# Side-Chain Recognition Between a Nanobody and a Histidine Kinase

The starting design is a 118-residue nanobody set against a largely helical surface of a histidine kinase, whose sequence here may represent a single domain.

Target: MKLPIIRQFYQTQTAENLEKTLEVLEAFSEFRGTTEEDLNVAGELITNICGALEVHQNVKNGQPERDALNAFAQKVLGSIDR

Starting nanobody: QVQLVESGGGLVQAGGSLRLSCAASGFKLSGATAAWFRRAPGKEREFVAAILVGDGSTFYTDSVKGRFTISRDHAKNTVSLQMNSLRPEDTAVYYCATNSQITWERYWGQGTRVTVSA

This is the structural model for those sequences.
Amino acid sequence: MKLPIIRQFYQTQTAENLEKTLEVLEAFSEFRGTTEEDLNVAGELITNICGALEVHQNVKNGQPERDALNAFAQKVLGSIDR
Amino acid sequence: QVQLVESGGGLVQAGGSLRLSCAASGFKLSGATAAWFRRAPGKEREFVAAILVGDGSTFYTDSVKGRFTISRDHAKNTVSLQMNSLRPEDTAVYYCATNSQITWERYWGQGTRVTVSA
């Protein structure tokens, strides 16, 4: 997870575009001929795009962008050991 | 429908190794967190290790650091726990759990038993 990349996805892409991109990347993860490196890159993009979608949702619900970014990071860290 | 199936448990002597596997169906782990928890007899369930499956970031409880390694395989849609230098206090039922990073719904496997004899 990379907050600067999540911010850039959020700032430059609509939630609709991010959702469609996530669908494409998930389909790619099942393609024949993909290498482990291909899947590692796709997986990292999926993680950052999921973060940007969470930021879109939180900003829509009234959170400032910086607080929404921090809330995503805290939610991920808070769910790990629970 | 989402299903998590753990495997790889068994009986091993102290100092030995086991590799646990968690296979997901009906759900792609690449957009998820995945974790291992364990429950020893007479104790509450405790966290062992976790991975952000997408970027590979890992987290461990202190008692297993340096001995256990969590990993993922995107192609097989699995998460694994390599357990080395096992001790009798590692004896427990080990559970795989996952959360979607979008919905945050948590799913649990049925568990796999690990017994470490002195």

Numbering runs sequentially along each chain and follows no antibody scheme. The nanobody's CDR1 loop lies by target E30, CDR2 reaches M1, E44 and the helix bearing V76 and I80, and CDR3 spans the target from C50 to R82. Framework residues also meet the target, at L39, N40 and its C-terminal end.

Each round mutates the incumbent, the best design so far. All structures and binding effects are computed estimates that await experimental confirmation.

## Round 1: G54→R

G54 in CDR2 forms a backbone-to-backbone hydrogen bond with target E44. When G54→R is modeled, the complex is destabilized, and the starting design stays. The variant has no reliable placement, perhaps because such a close backbone approach leaves little room for a side chain.

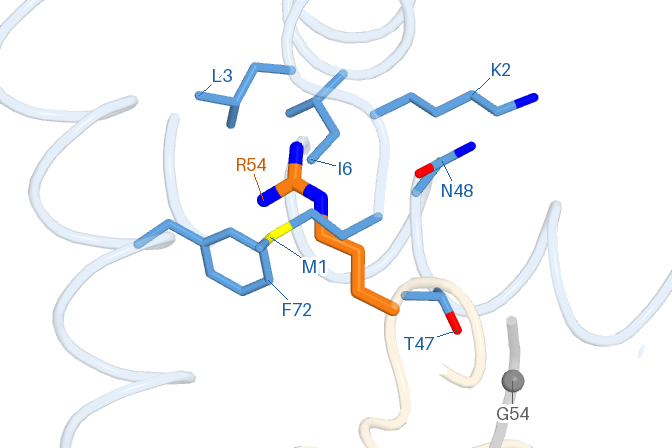
G54→R laid onto the earlier pose, with the old residue gray, the new one orange, and target residues including M1, T47 and N48 blue. Here and below, any dashes link polar atoms that lie close in one sampled model; the text goes by what most predictions agree on, which may be fewer bonds.

## Round 2: I102→N

I102 in CDR3 rests against target C50. Versus the incumbent, I102→N is predicted to bind worse and is dropped. No dependable geometry emerges, but a polar amide probably suits this nonpolar contact less well than a branched hydrocarbon.

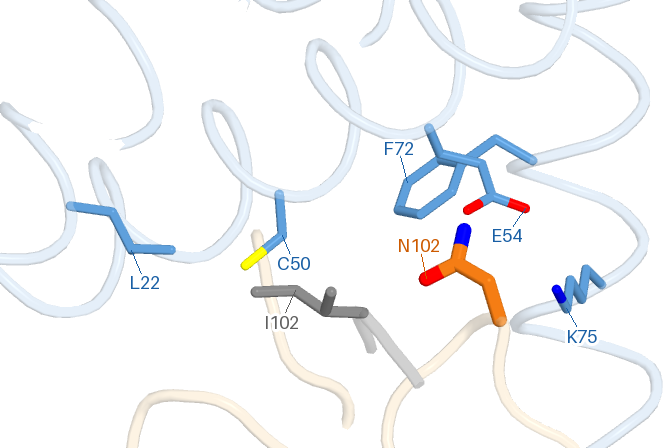
I102→N laid onto the earlier pose, near target L22, C50 and F72.

## Round 3: R106→T

R106 in CDR3 hydrogen-bonds to the target backbone at S79 and R82. The modeled interface after R106→T is plausibly less stable, so arginine stays. The variant's position is uncertain, though threonine is probably too short to reach the same carbonyls.

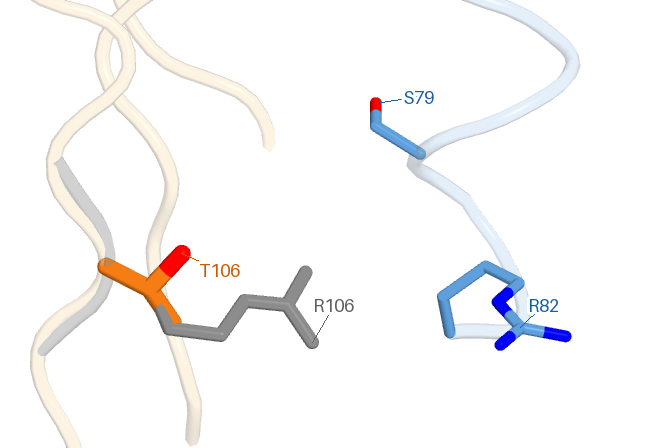
R106→T laid onto the earlier pose, beside target S79 and R82.

## Round 4: W104→R

W104 in CDR3 lies across target F72, K75, V76 and S79. Modeling W104→R destabilizes the complex, and the mutation is discarded. No clear binding mode results. Arginine likely misses the indole's broad nonpolar contact and may be repelled by target K75.

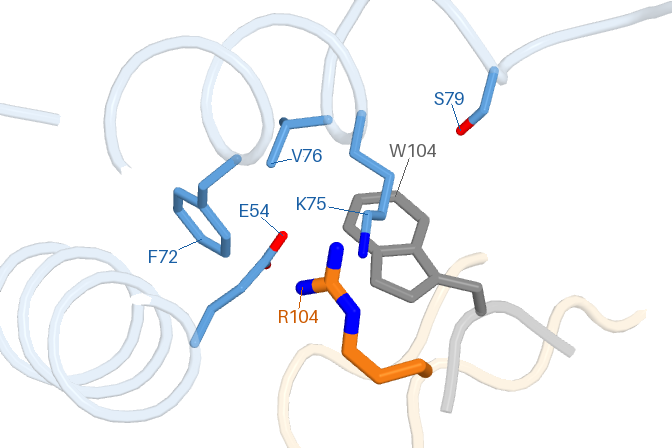
W104→R among target E54, F72, K75, V76 and S79.

## Round 5: K28→R and S30→I

In CDR1, K28 leans on target E30 and forms a salt bridge with it, while S30 only grazes target G43, I46 and T47. Versus the incumbent, K28→R with S30→I is predicted to bind far better, and both are carried forward.

R28 still touches target E30, without the salt bridge in this model, and I30 nestles against target S29, G43 and I46. Isoleucine may fill the hollow that a glycine leaves on a helix face, but the paired change cannot assign the gain to either mutation.

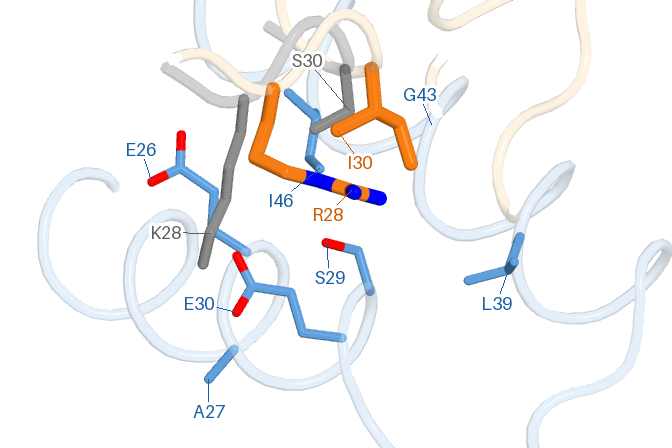
K28→R and S30→I beside target S29, E30, G43 and I46.

## Round 6: L52→V

L52 in CDR2 contacts target V76. The computed interface after L52→V is plausibly more stable, and the variant becomes the incumbent. V52 merely brushes target T47 and V76, while binder N99 gains contact with target S79. The smaller side chain may let neighboring parts of the nanobody settle closer.

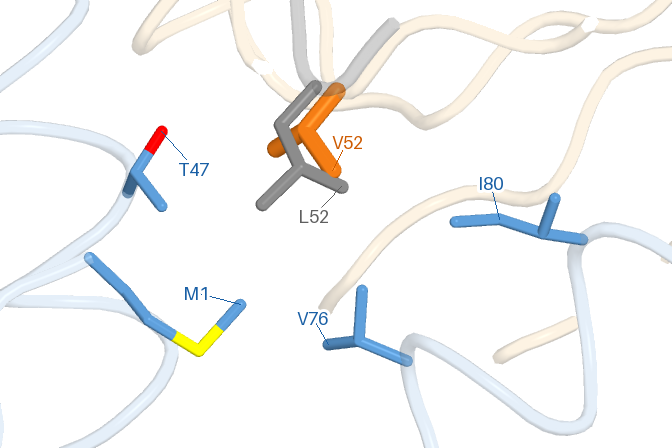
L52→V near target M1, T47, V76 and I80.

## Round 7: R28→T

In the incumbent, R28 lies against target E30 and hydrogen-bonds to the backbone and side chain of target S29. When R28→T is modeled, the complex loses stability, so arginine remains. T28 only skims those residues, apparently lacking the reach to keep the hydrogen bonds.

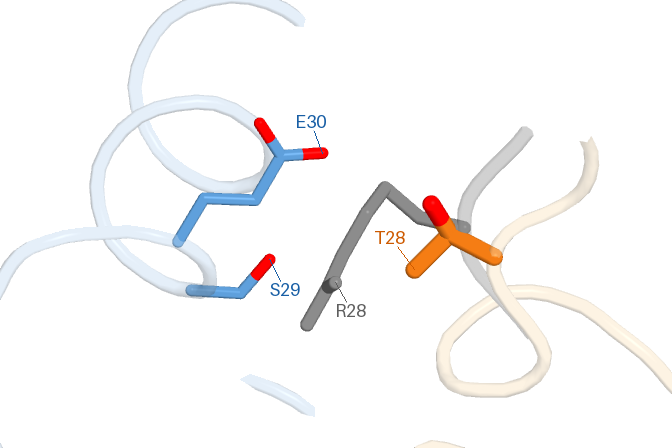
R28→T beside target S29 and E30.

## Round 8: T33→N

T33 in CDR1 sits against target I80. Versus the incumbent, T33→N is predicted to bind far worse and is rejected. The variant cannot be placed with confidence. Losing threonine's methyl group beside a nonpolar residue may matter, though that contact alone hardly explains so large an effect.

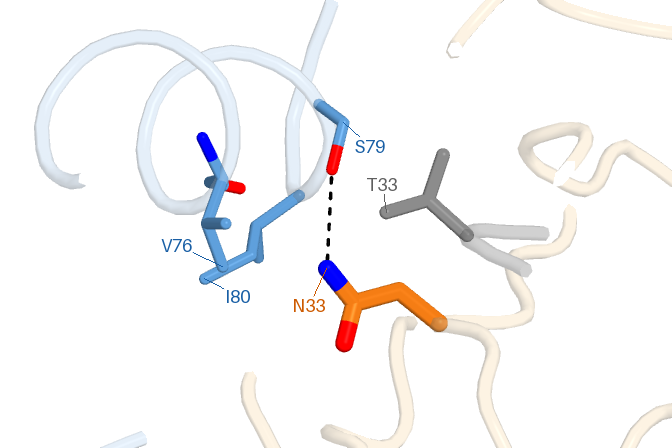
T33→N near target V76, S79 and I80.

## Round 9: G54→Y

Binder G54 retains its backbone hydrogen bond with target E44. The modeled interface after G54→Y is plausibly far less stable, and glycine stays. With no trustworthy structure to inspect, a reasonable inference is that the ring crowds the target helix, as arginine may have done.

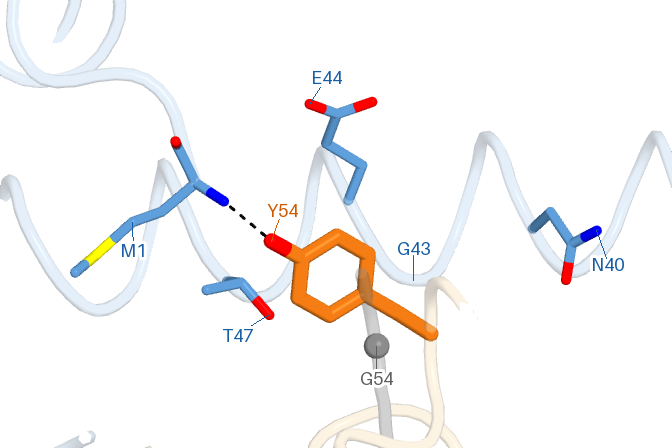
G54→Y beside target M1, N40, G43, E44 and T47.

## Round 10: I30→Y and W104→L

Binder I30 fits against target S29, G43 and I46. Binder W104 covers target F72, K75, V76 and S79 and now hydrogen-bonds to target E54. When I30→Y and W104→L are modeled together, the complex is greatly destabilized, and neither is kept.

The resulting arrangement is unclear. Tyrosine may overfill its site, and leucine lacks both the indole's area and its hydrogen-bond donor. Either or both could be responsible.

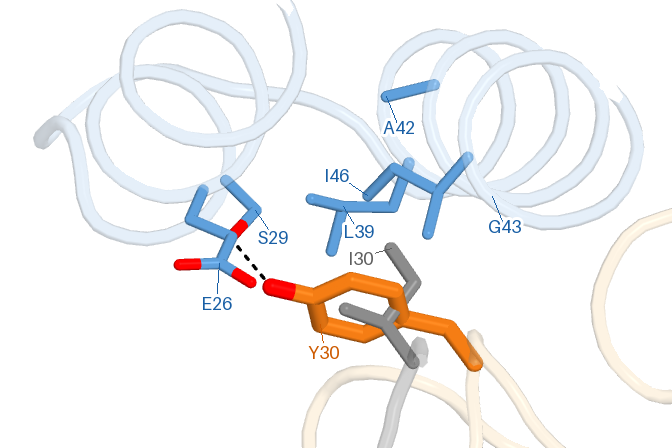
I30→Y near target S29, L39, G43 and I46.

## Round 11: A50→W and R106→Y

A50 in CDR2 touches target I80, and binder R106 hydrogen-bonds to the backbone of target S79. Versus the incumbent, A50→W with R106→Y is expected to bind worse, and the pair is dropped.

W50 makes only glancing contact with target V76, and Y106 finds no lasting partner. Binder T33 loses target I80, and binder F37 loses target D81 and R82. Elsewhere, binder R28 and I30 gain target E26 and A42 respectively, and binder D55 adds a backbone hydrogen bond to target T47. The nanobody seems to tilt away from the target's C-terminal end, though which mutation drives this is unresolved.

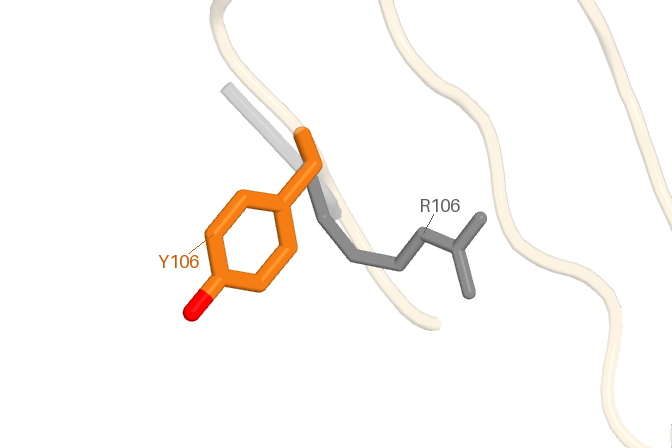
R106→Y with the old binder laid onto the new pose and no target residue close enough to be drawn.

## Round 12: G54→L

G54→L replaces the CDR2 glycine whose backbone pairs with that of target E44. The interface is predicted to be far less stable, and the incumbent stands. Again no convincing placement appears. Charged, aromatic and aliphatic replacements all fare poorly, suggesting a need for glycine's small size or backbone freedom.

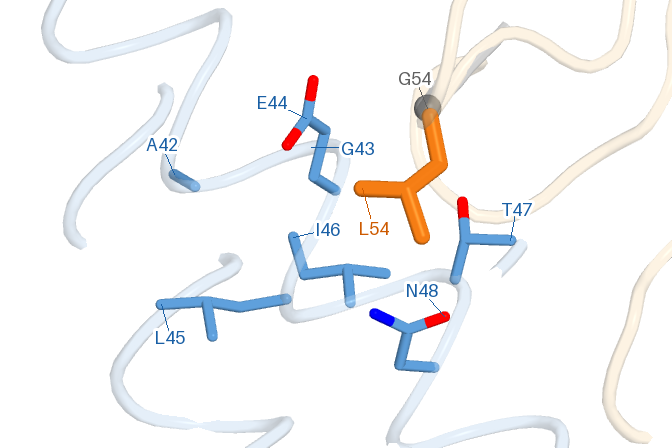
G54→L laid onto the earlier pose, beside target residues A42 through N48.

## Round 13: F59→Y

F59 in CDR2 rests on target L77 and I80. When F59→Y is modeled, the complex is essentially unaffected, and phenylalanine is retained. Y59 meets the same residues, so the ring probably does the work and the hydroxyl adds little.

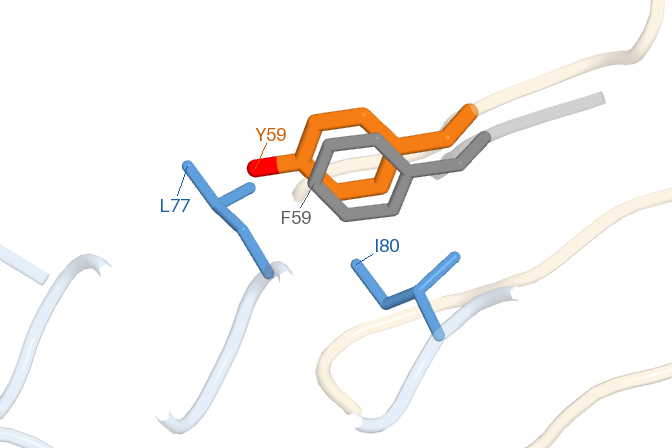
F59→Y against target L77 and I80.

## Round 14: N99→R

N99 in CDR3 contacts target S79. Versus the incumbent, N99→R is predicted to bind better and is adopted. R99 keeps that contact and hydrogen-bonds to the backbone of target R82, while binder T33 loses target I80 and binder W104 loses target S79. The bond afforded by arginine's reach plausibly outweighs those losses.

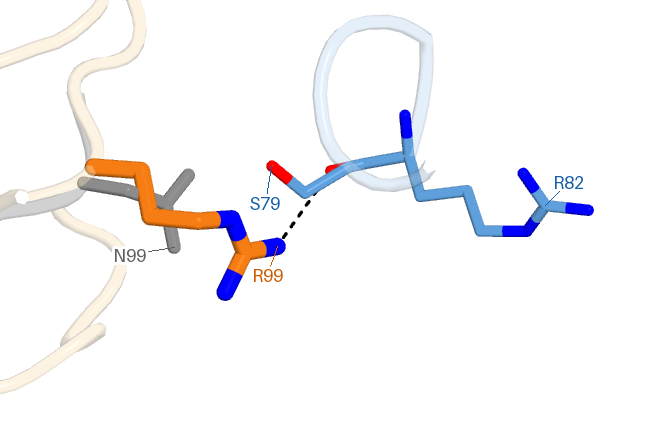
N99→R beside target S79 and R82.

## Round 15: F59→Y and R106→W

Binder F59 covers target L77 and I80, and binder R106 now hydrogen-bonds to the backbone of target R82. The computed interface after F59→Y and R106→W is plausibly less stable, and neither is kept.

Y59 preserves its contacts, while W106 lies against target S79 and R82 without the hydrogen bond. Binder R99 also loses its bond to target R82, and framework F37 and F47 part from target D81. Since F59→Y alone is neutral in the preceding incumbent, R106→W is the likelier cause.

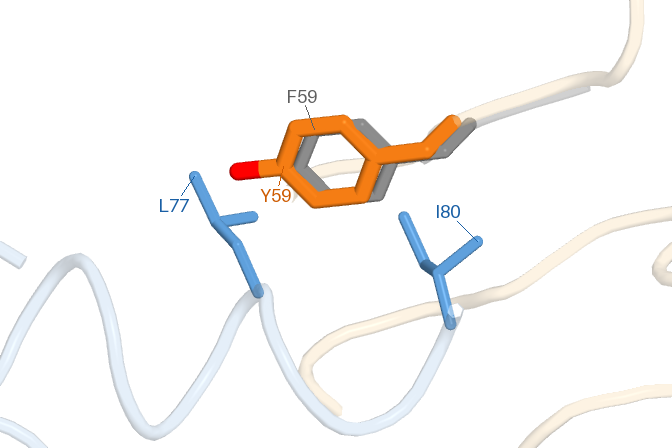
F59→Y near target L77 and I80.

## Round 16: D55→E and R99→K

D55 in CDR2 hydrogen-bonds to the backbone of target M1, while binder R99 touches target S79 and bonds to the backbone of target R82. When D55→E and R99→K are modeled, the complex is destabilized, and both are set aside.

E55 keeps its bond, lies against target M1, E44 and T47, and adds a backbone hydrogen bond to T47. K99 retains only target S79. Losing the bond to target R82 may outweigh glutamate's gains, but neither mutation is tested alone.

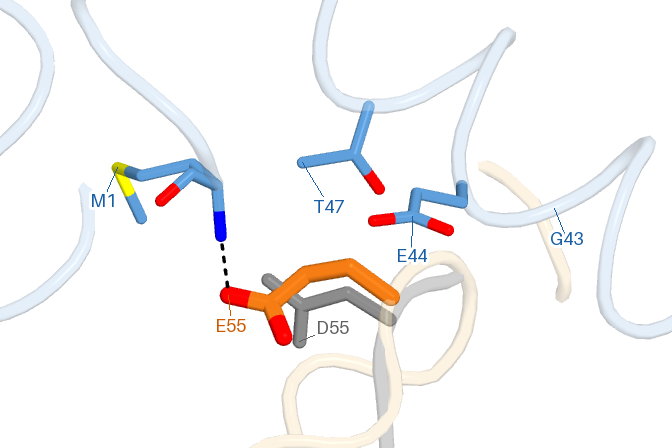
D55→E among target M1, G43, E44 and T47.

## Round 17: Q101→L

Q101 in CDR3 lies against target C50. Versus the incumbent, Q101→L is predicted to bind better and is carried forward. L101 touches the same cysteine, while binder T33 regains target I80 and framework F47 loses it. A hydrocarbon side chain probably matches the weakly polar cysteine better than an amide does.

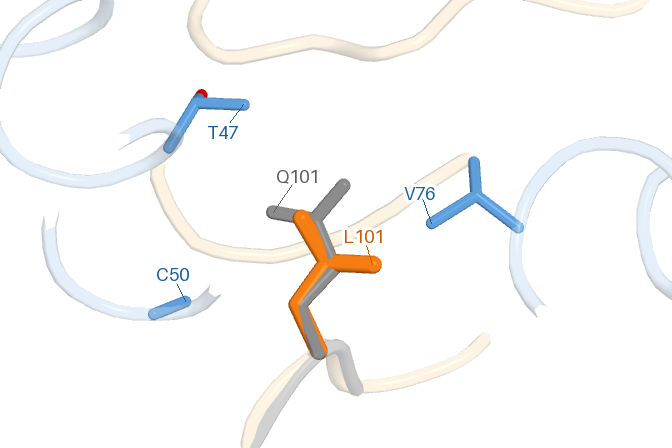
Q101→L near target T47, C50 and V76.

## The resulting design

The best design overall carries K28→R, S30→I, L52→V, N99→R and Q101→L. It is predicted to bind far better than the start, and its interface is modeled with confidence.

Final nanobody: QVQLVESGGGLVQAGGSLRLSCAASGFRLIGATAAWFRRAPGKEREFVAAIVVGDGSTFYTDSVKGRFTISRDHAKNTVSLQMNSLRPEDTAVYYCATRSLITWERYWGQGTRVTVSA

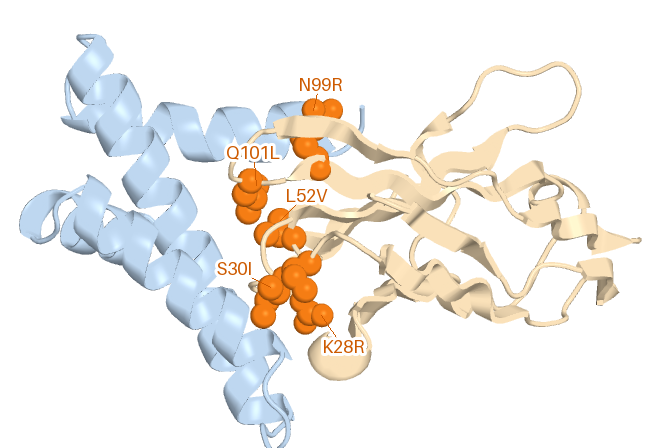
The whole final complex, with the target pale blue, the binder pale orange, and side chains that differ from the start as orange spheres.

## What this target wants from a binder

The predictions favor nonpolar side chains against the target's helices: L101 and I102 at target C50, W104 over target F72, K75 and V76, and an aromatic ring at binder position 59 on target L77 and I80. Binder I30 covers target G43 and I46, though its predicted benefit is seen only together with R28.

They also favor arginine's long reach to exposed backbone, with R28 at target S29, beside the acidic E30, and R99 and R106 at the target's C-terminal end. Compact residues are preferred elsewhere on the binder: glycine at 54, valine over leucine at 52, and threonine over asparagine at 33.

The models disfavor bulk at binder position 54, a polar amide at 102, arginine at 104, and trading the arginines at 28 or 106 for threonine. Large aromatics at 30, 50 and 106 are also suspect, although that evidence comes only from paired mutations.